Target, an N-alpha-acetyltransferase from Thermoprotei: MTPQFIIRKAERDDIPKVISINLKCLPENYPEFFFYYHLDNWGDAFFVAEVDGDVVGYIMNRVERGIGFLRKSLVKKGHVVSIAVLEEHRRKGIGEALMKSGMEAMKNVYDAKEVYLEVRVSNTPAIRLYEKLGFKIVKVLEGYYSDGENAYLMAREL

Starting design, an 88-residue minibinder: MPRIDYDQMEEVLAALQAMLEQGGTLTQHFKSFFRQFLEDVAEAFADTESAEEVRDLVAELRELISEGDDPDEEAVRLVDQLLDILEQ

Predicted complex (target, then binder):
Amino acid sequence: MTPQFIIRKAERDDIPKVISINLKCLPENYPEFFFYYHLDNWGDAFFVAEVDGDVVGYIMNRVERGIGFLRKSLVKKGHVVSIAVLEEHRRKGIGEALMKSGMEAMKNVYDAKEVYLEVRVSNTPAIRLYEKLGFKIVKVLEGYYSDGENAYLMAREL
Amino acid sequence: MPRIDYDQMEEVLAALQAMLEQGGTLTQHFKSFFRQFLEDVAEAFADTESAEEVRDLVAELRELISEGDDPDEEAVRLVDQLLDILEQ
């Protein structure tokens, strides 16, 4: 039985499709330079998901230096900047696989000691996925999104 | 060593300038991104004659984009000064 999806590192030729998925799936839309910047600087932590040769999802990450949310000292922190899966391909484990690949790379290639993300407080399915992956809510970011919705800042150790 | 080159720095700084000029407040995730990017710019210049000037501009600009609700004309001018240094 062939796998239903494949996770692989993103390539420059994937970026137009990644942008298309971002526009379709998320209200947080980034300029084109933002995607290329992350690919050029943290490309080993930038993955796409394929189904039947078509890119259907992505995860874009970076690694930052700063005071840890968990360790309370200066560390390298992975940051899940953006993740999306086309609606028709959700609930098939793709989002989980993208997160696992990203976290492994942020840990092993970029030496991150913890990882964090922001998520809309209303996004229960995403919050449940992140909790399953060991993330915990560490604070509330009031008015974080452009429409005024709060975010949870969630983090875990790597 | 920072991985951004001069063309990439110019492109991102121009994008930041355009966002500041639009009159809207940057969202928190863009503030976080630009604050980190500006540190990368300072690191890229660390071994050059412009190191101290870039570091000072970056520090002041990072403070301005962390504050306030509205775009700041001073922030736009600081981005212009960074862009001018890139052209040297």

The site on the target centred on a helical stretch rich in aromatic side chains, including Phe33, Phe34, Tyr37 and His38. Around it lay the loop residues Tyr30, Pro31, Trp42, Tyr144 and Ser146, and Arg62 on a strand. The binder faced this surface mainly with its first two helices. All structures and effects on binding described here were computed, not measured. Each variant was built from and compared with the working design, the best one found up to that point.

The first variant, Thr27 to Ser with Phe30 to Met, was predicted to boost binding. In the binder's second helix, Phe30 had rested against target Tyr30 and Pro31. Methionine kept both contacts and also reached target Phe33 and Phe34, suggesting that a flexible nonpolar chain fitted among these rings better than a rigid one. Ser27, in the preceding loop, lost threonine's contact with target Ser146, and binder Glu11 came away from target Phe33. Both mutations entered the working design.

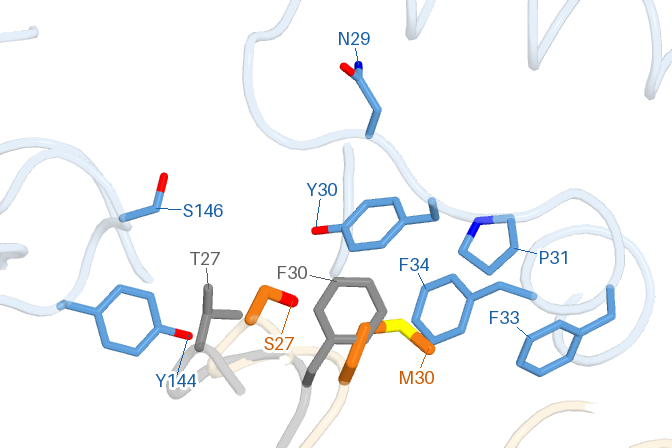
Phe30 to Met and Thr27 to Ser near target Tyr30, Pro31, Phe33, Phe34 and Ser146, with old side chains in gray, new ones in orange and target residues in blue. The close-ups each come from a single predicted structure, whose polar contacts are dashed; some don't hold up in repeat predictions, and the text doesn't count them.

Ala15 to Asp with Met30 to Val was predicted to diminish binding sharply. Valine held none of methionine's contacts, probably because it was too short. In the first helix, Asp15 still touched target Phe33, but placed a charge against a nonpolar ring. A few contacts appeared elsewhere, including a hydrogen bond from binder Asp40 to target Tyr37, but the pair was discarded.

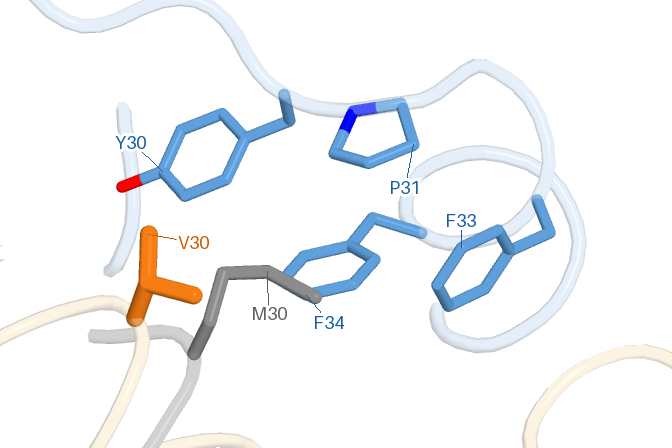
Met30 to Val, shown with target Tyr30, Pro31, Phe33 and Phe34.

For His29 to Pro with Gln36 to Leu, the prediction was a large boost in binding. Binder His29 had made hydrogen bonds to target Tyr30, Glu118 and Tyr144. Proline gave these up but stayed in contact with both tyrosines. Its ring suits aromatic faces, and its constrained backbone is well tolerated near the start of a helix, where this residue sat. Further along the second helix, Gln36 had only grazed target Arg65, whereas leucine lay against target Arg62 and Glu64, presumably along their aliphatic portions. Either mutation could have supplied the gain, and both were carried forward.

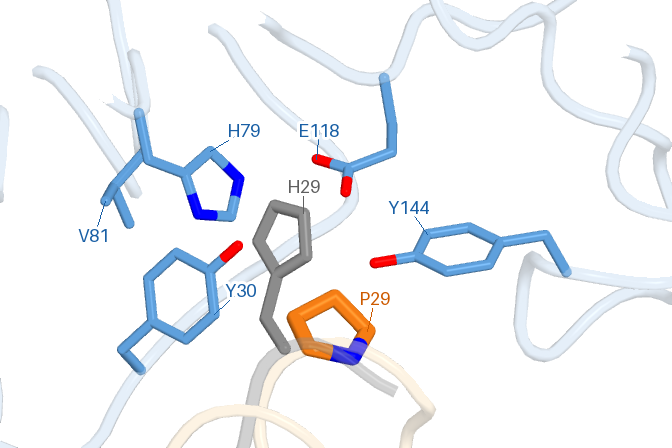
His29 to Pro, shown with target Tyr30, Glu118 and Tyr144.

Predicted binding was greatly diminished by Gln8 to Tyr with Met30 to Lys. In the first helix, Tyr8 kept glutamine's contact with target Tyr37 and added a hydrogen bond to the backbone of target Phe33. Lys30 formed a salt bridge with target Glu28 and a hydrogen bond to the backbone of target Asn29, but abandoned target Tyr30, Pro31 and Phe34. The new polar bonds apparently did not repay the lost nonpolar packing, and neither mutation was kept.

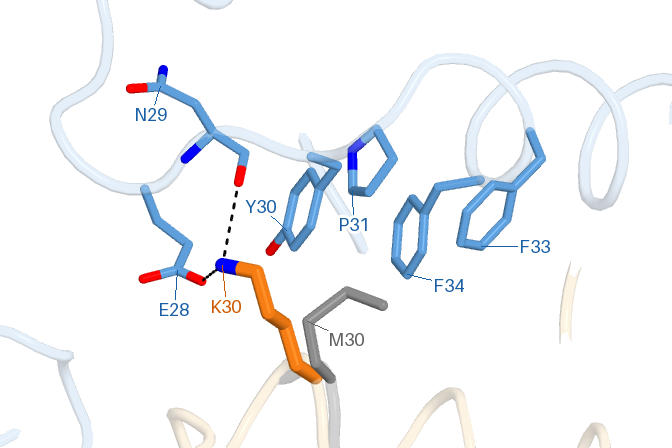
Met30 to Lys, shown with target Glu28, Asn29, Tyr30, Pro31 and Phe34.

Gln8 to Arg with Leu36 to Ile was also expected to diminish binding. Arg8 traded the contact with target Tyr37 for a salt bridge to target Asp40, which brought it near the like charge of target Arg12. Ile36 touched the same residues as leucine, while binder Met30 lost target Tyr30. Repulsion and reduced aromatic contact may both have contributed, and the working design stood.

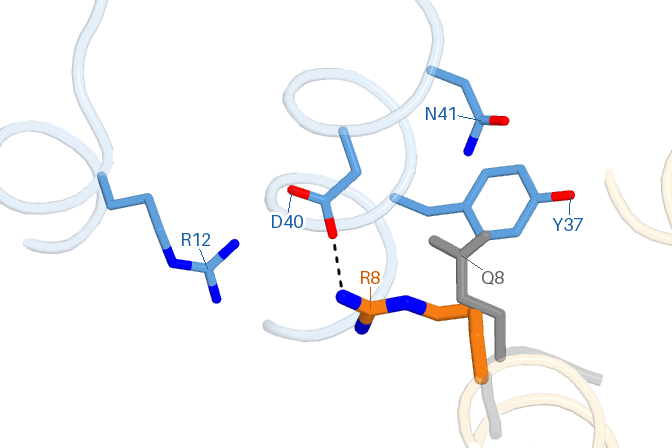
Gln8 to Arg, shown with target Arg12, Tyr37 and Asp40.

Combining Val12 to Tyr with Pro29 to Leu was predicted to diminish binding severely. The binder could not be placed on the target with confidence, so the new contacts were unknown. Val12, in the first helix, had sat against target Phe33 and Tyr37, where tyrosine may have been too bulky. Leucine may also have disturbed proline's fit against target Tyr30 and Tyr144. The variant was rejected.

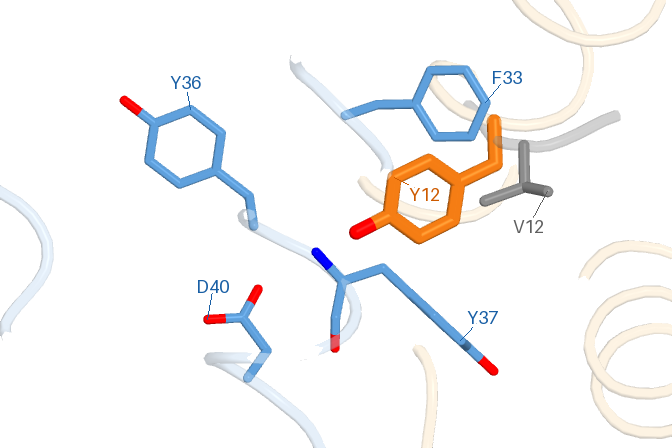
Val12 to Tyr, shown with target Phe33, Tyr36 and Tyr37.

Val12 to Thr with Ala15 to Lys left predicted binding essentially unchanged. Threonine, close to valine in shape but more polar, retained target Tyr37 and lost target Phe33. Lys15 still touched that phenylalanine, perhaps through its methylene groups. Binder Met19 lost target Pro31 and binder Met30 lost target Tyr30, so the contacts did not readily explain the neutral result. The pair was not adopted.

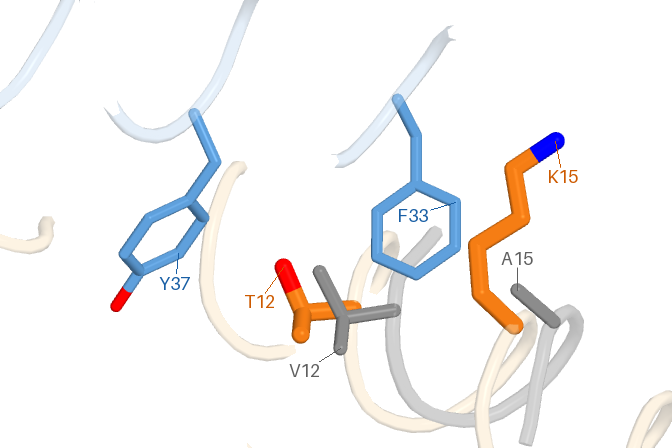
Val12 to Thr and Ala15 to Lys, shown with target Phe33 and Tyr37.

With Met30 to Tyr and Phe33 to Leu, predicted binding was much diminished. The new tyrosine touched target Asn29, Tyr30 and Pro31 and bonded to the Asn29 backbone, but missed target Phe34. In the second helix, the binder's Phe33 had contacted target Phe33, Phe34, Tyr37 and His38, whereas leucine reached only target Tyr30 and Phe34. Despite new contacts from binder Pro29 and Phe34, the aromatic centre of the site seemed less well filled, and both mutations were dropped.

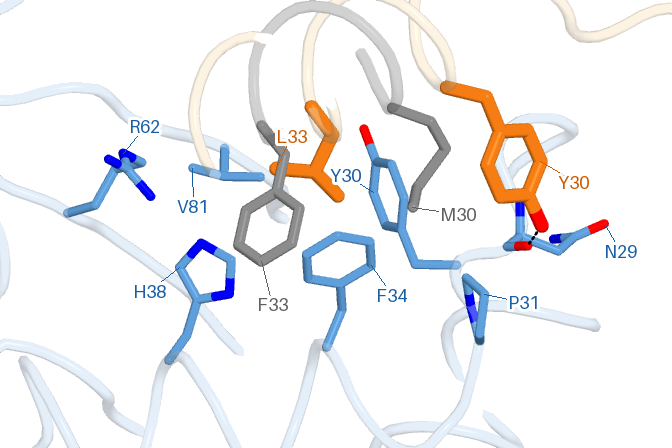
Phe33 to Leu and Met30 to Tyr, shown with target Asn29, Tyr30, Pro31, Phe34 and His38.

No appreciable change in binding was predicted for Arg3 to Ser with Asp40 to Glu. Binder position 3, in the N-terminal loop, made no lasting target contact with either side chain. In the second helix, Asp40 had only brushed target Tyr37, and glutamate found no stable partner. Little was gained or lost, and the working design was retained.

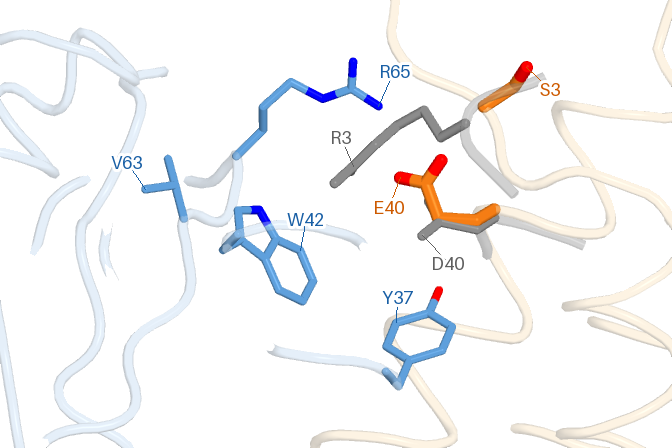
Arg3 to Ser and Asp40 to Glu, shown with target Tyr37 and Trp42.

Arg3 to Val with Phe37 to Lys diminished binding in the prediction. Position 3 again stayed clear of the target. Binder Phe37, in the second helix, had lain against target Tyr37, and lysine kept that contact and added a hydrogen bond to it. However, binder Val12 lost target Phe33. An aromatic ring probably supported this nonpolar region better than a charged chain, and the variant was set aside.

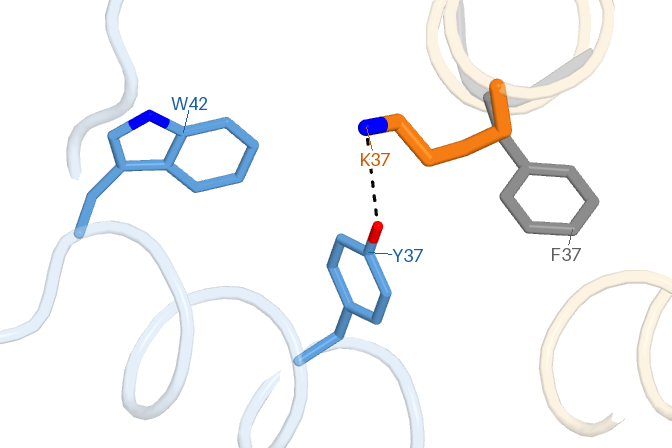
Phe37 to Lys, shown with target Tyr37 and Trp42.

Gln8 to Arg, paired this time with Ala15 to Val, was predicted to diminish binding strongly. Arg8 again formed a salt bridge with target Asp40 and here kept its contact with target Tyr37. Val15 touched target Phe33, as alanine had. These contacts did not account for the loss, although a beta-branched residue may have fitted poorly at this helical position. Neither mutation was retained.

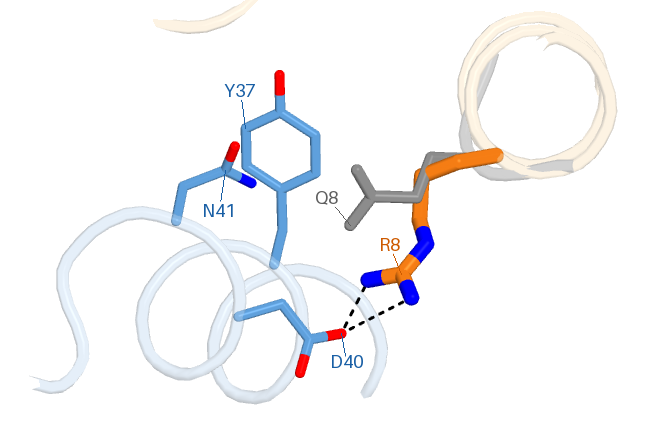
Gln8 to Arg, shown with target Tyr37, Asp40 and Asn41.

The prediction for Gln8 to Asp with Glu11 to Leu was diminished binding. Asp8 lost target Tyr37 and sat near target Asp40, where the two negative charges would be expected to repel. In the first helix, Glu11 had made only marginal contact with target Phe33, and leucine made none that persisted. This pair was also discarded.

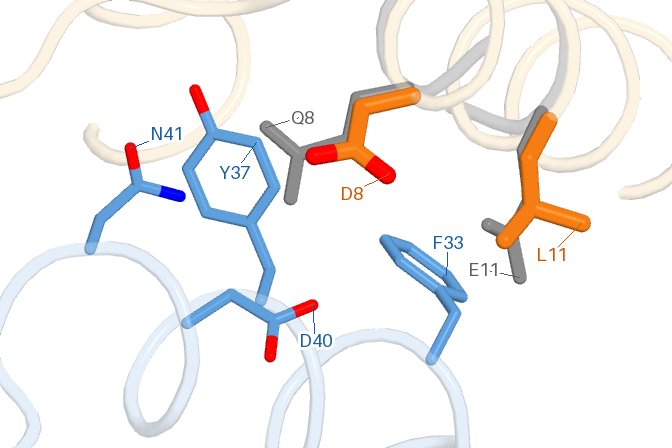
Gln8 to Asp and Glu11 to Leu, shown with target Phe33, Tyr37 and Asp40.

Arg3 to Gln with Phe33 to His was predicted to diminish binding. Gln3 just reached target Asn41. Histidine formed a hydrogen bond to target Tyr30 and touched target Phe34 and Val81, but gave up target Phe33, Tyr37 and His38. The binder shifted on the target, and its Val12 lost target Tyr37. Like leucine, this smaller side chain seemed unable to span the aromatic cluster, and the variant was not kept.

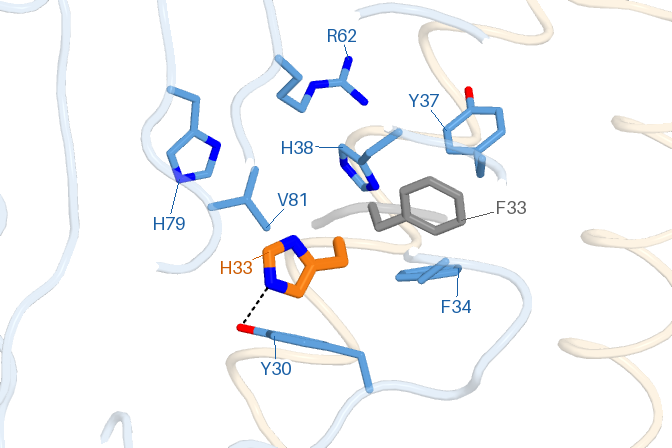
Phe33 to His, shown with target Tyr30, Phe34, Tyr37, His38 and Val81.

A boost in binding was predicted for Ala15 to Gly with Asp40 to Arg. Where aspartate had scarcely reached target Tyr37, arginine made hydrogen bonds to target Tyr37 and Asn41 and lay against target Trp42, as suits a long chain ending in a flat, positive group. Binder Leu36 also gained contact with Trp42. Gly15 only skimmed target Phe33, and binder Met19 lost target Pro31. The contacts pointed to arginine as the likelier cause, though it was not tested alone. Both mutations joined the working design.

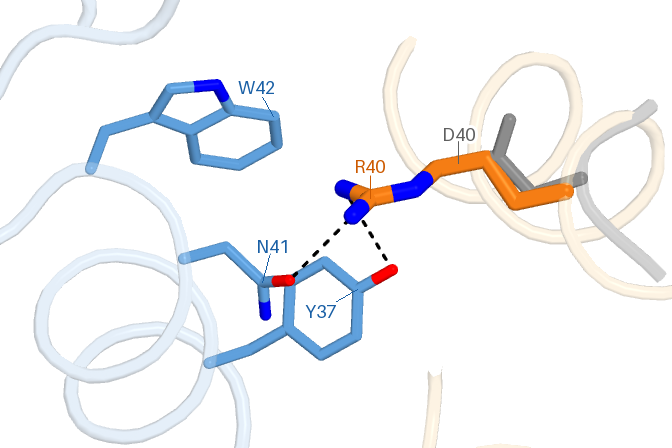
Asp40 to Arg, shown with target Tyr37, Asn41 and Trp42.

Gln17 to Arg with Gln28 to Arg had little effect on predicted binding. Position 17, in the binder's first helix, had no lasting target contact before or after. At the start of the second helix, Arg28 rested against target Tyr144 just as glutamine had. The added charges found no new partners, and the mutations were not adopted.

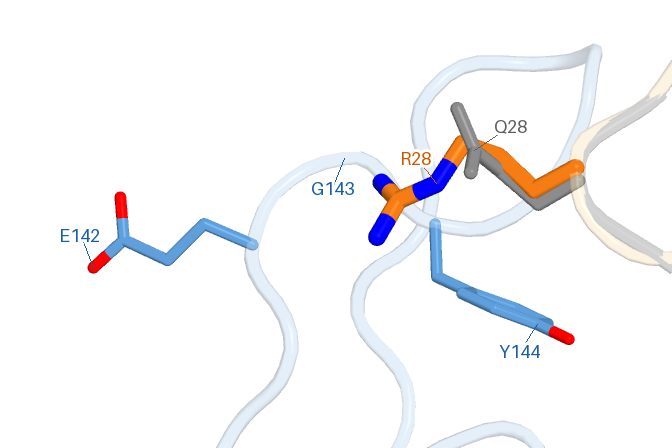
Gln28 to Arg, shown with target Glu142, Gly143 and Tyr144.

The best design overall carried Ala15 to Gly, Thr27 to Ser, His29 to Pro, Phe30 to Met, Gln36 to Leu and Asp40 to Arg. Its interface was modelled with confidence, and it was predicted to bind far better than the starting design.

Final design: MPRIDYDQMEEVLAGLQAMLEQGGTLSQPMKSFFRLFLERVAEAFADTESAEEVRDLVAELRELISEGDDPDEEAVRLVDQLLDILEQ

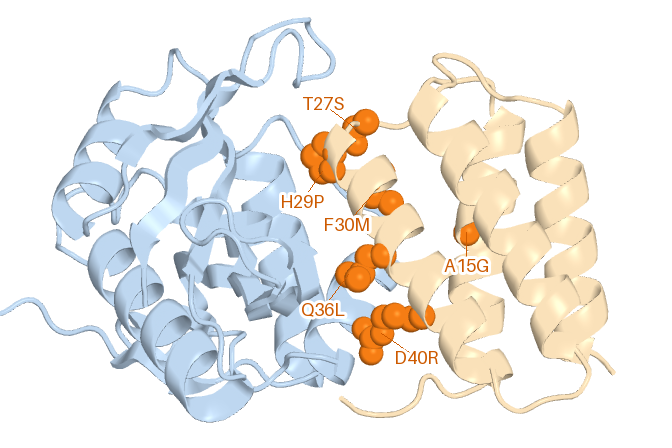
The final complex, with the target in pale blue, the binder in pale orange and the side chains that differ from the start as orange spheres.

Because mutations were made in pairs, preferences at single positions remained inferences. The predictions favored a nonpolar core against target Tyr30, Pro31, Phe33, Phe34, Tyr37 and His38. On the binder, this meant flexible methionine at 30, phenylalanine at 33 and 37, and a compact residue such as valine at 12. Around that core they favored proline at 29 against target Tyr30 and Tyr144, leucine at 36 against target Trp42 and Arg62, arginine at 40 for target Tyr37, Asn41 and Trp42, and neutral glutamine at 8 beside target Tyr37 and Asp40. Binder positions 3 and 17 contributed little contact, and 28 accepted glutamine or arginine. The predictions argued against short, charged or rigid side chains at 30, smaller ones at 33, either charge at 8, and possibly bulk at 12 or aspartate and valine at 15. Above all, they disfavored gaining a hydrogen bond or salt bridge at the expense of packing against the target's aromatic rings.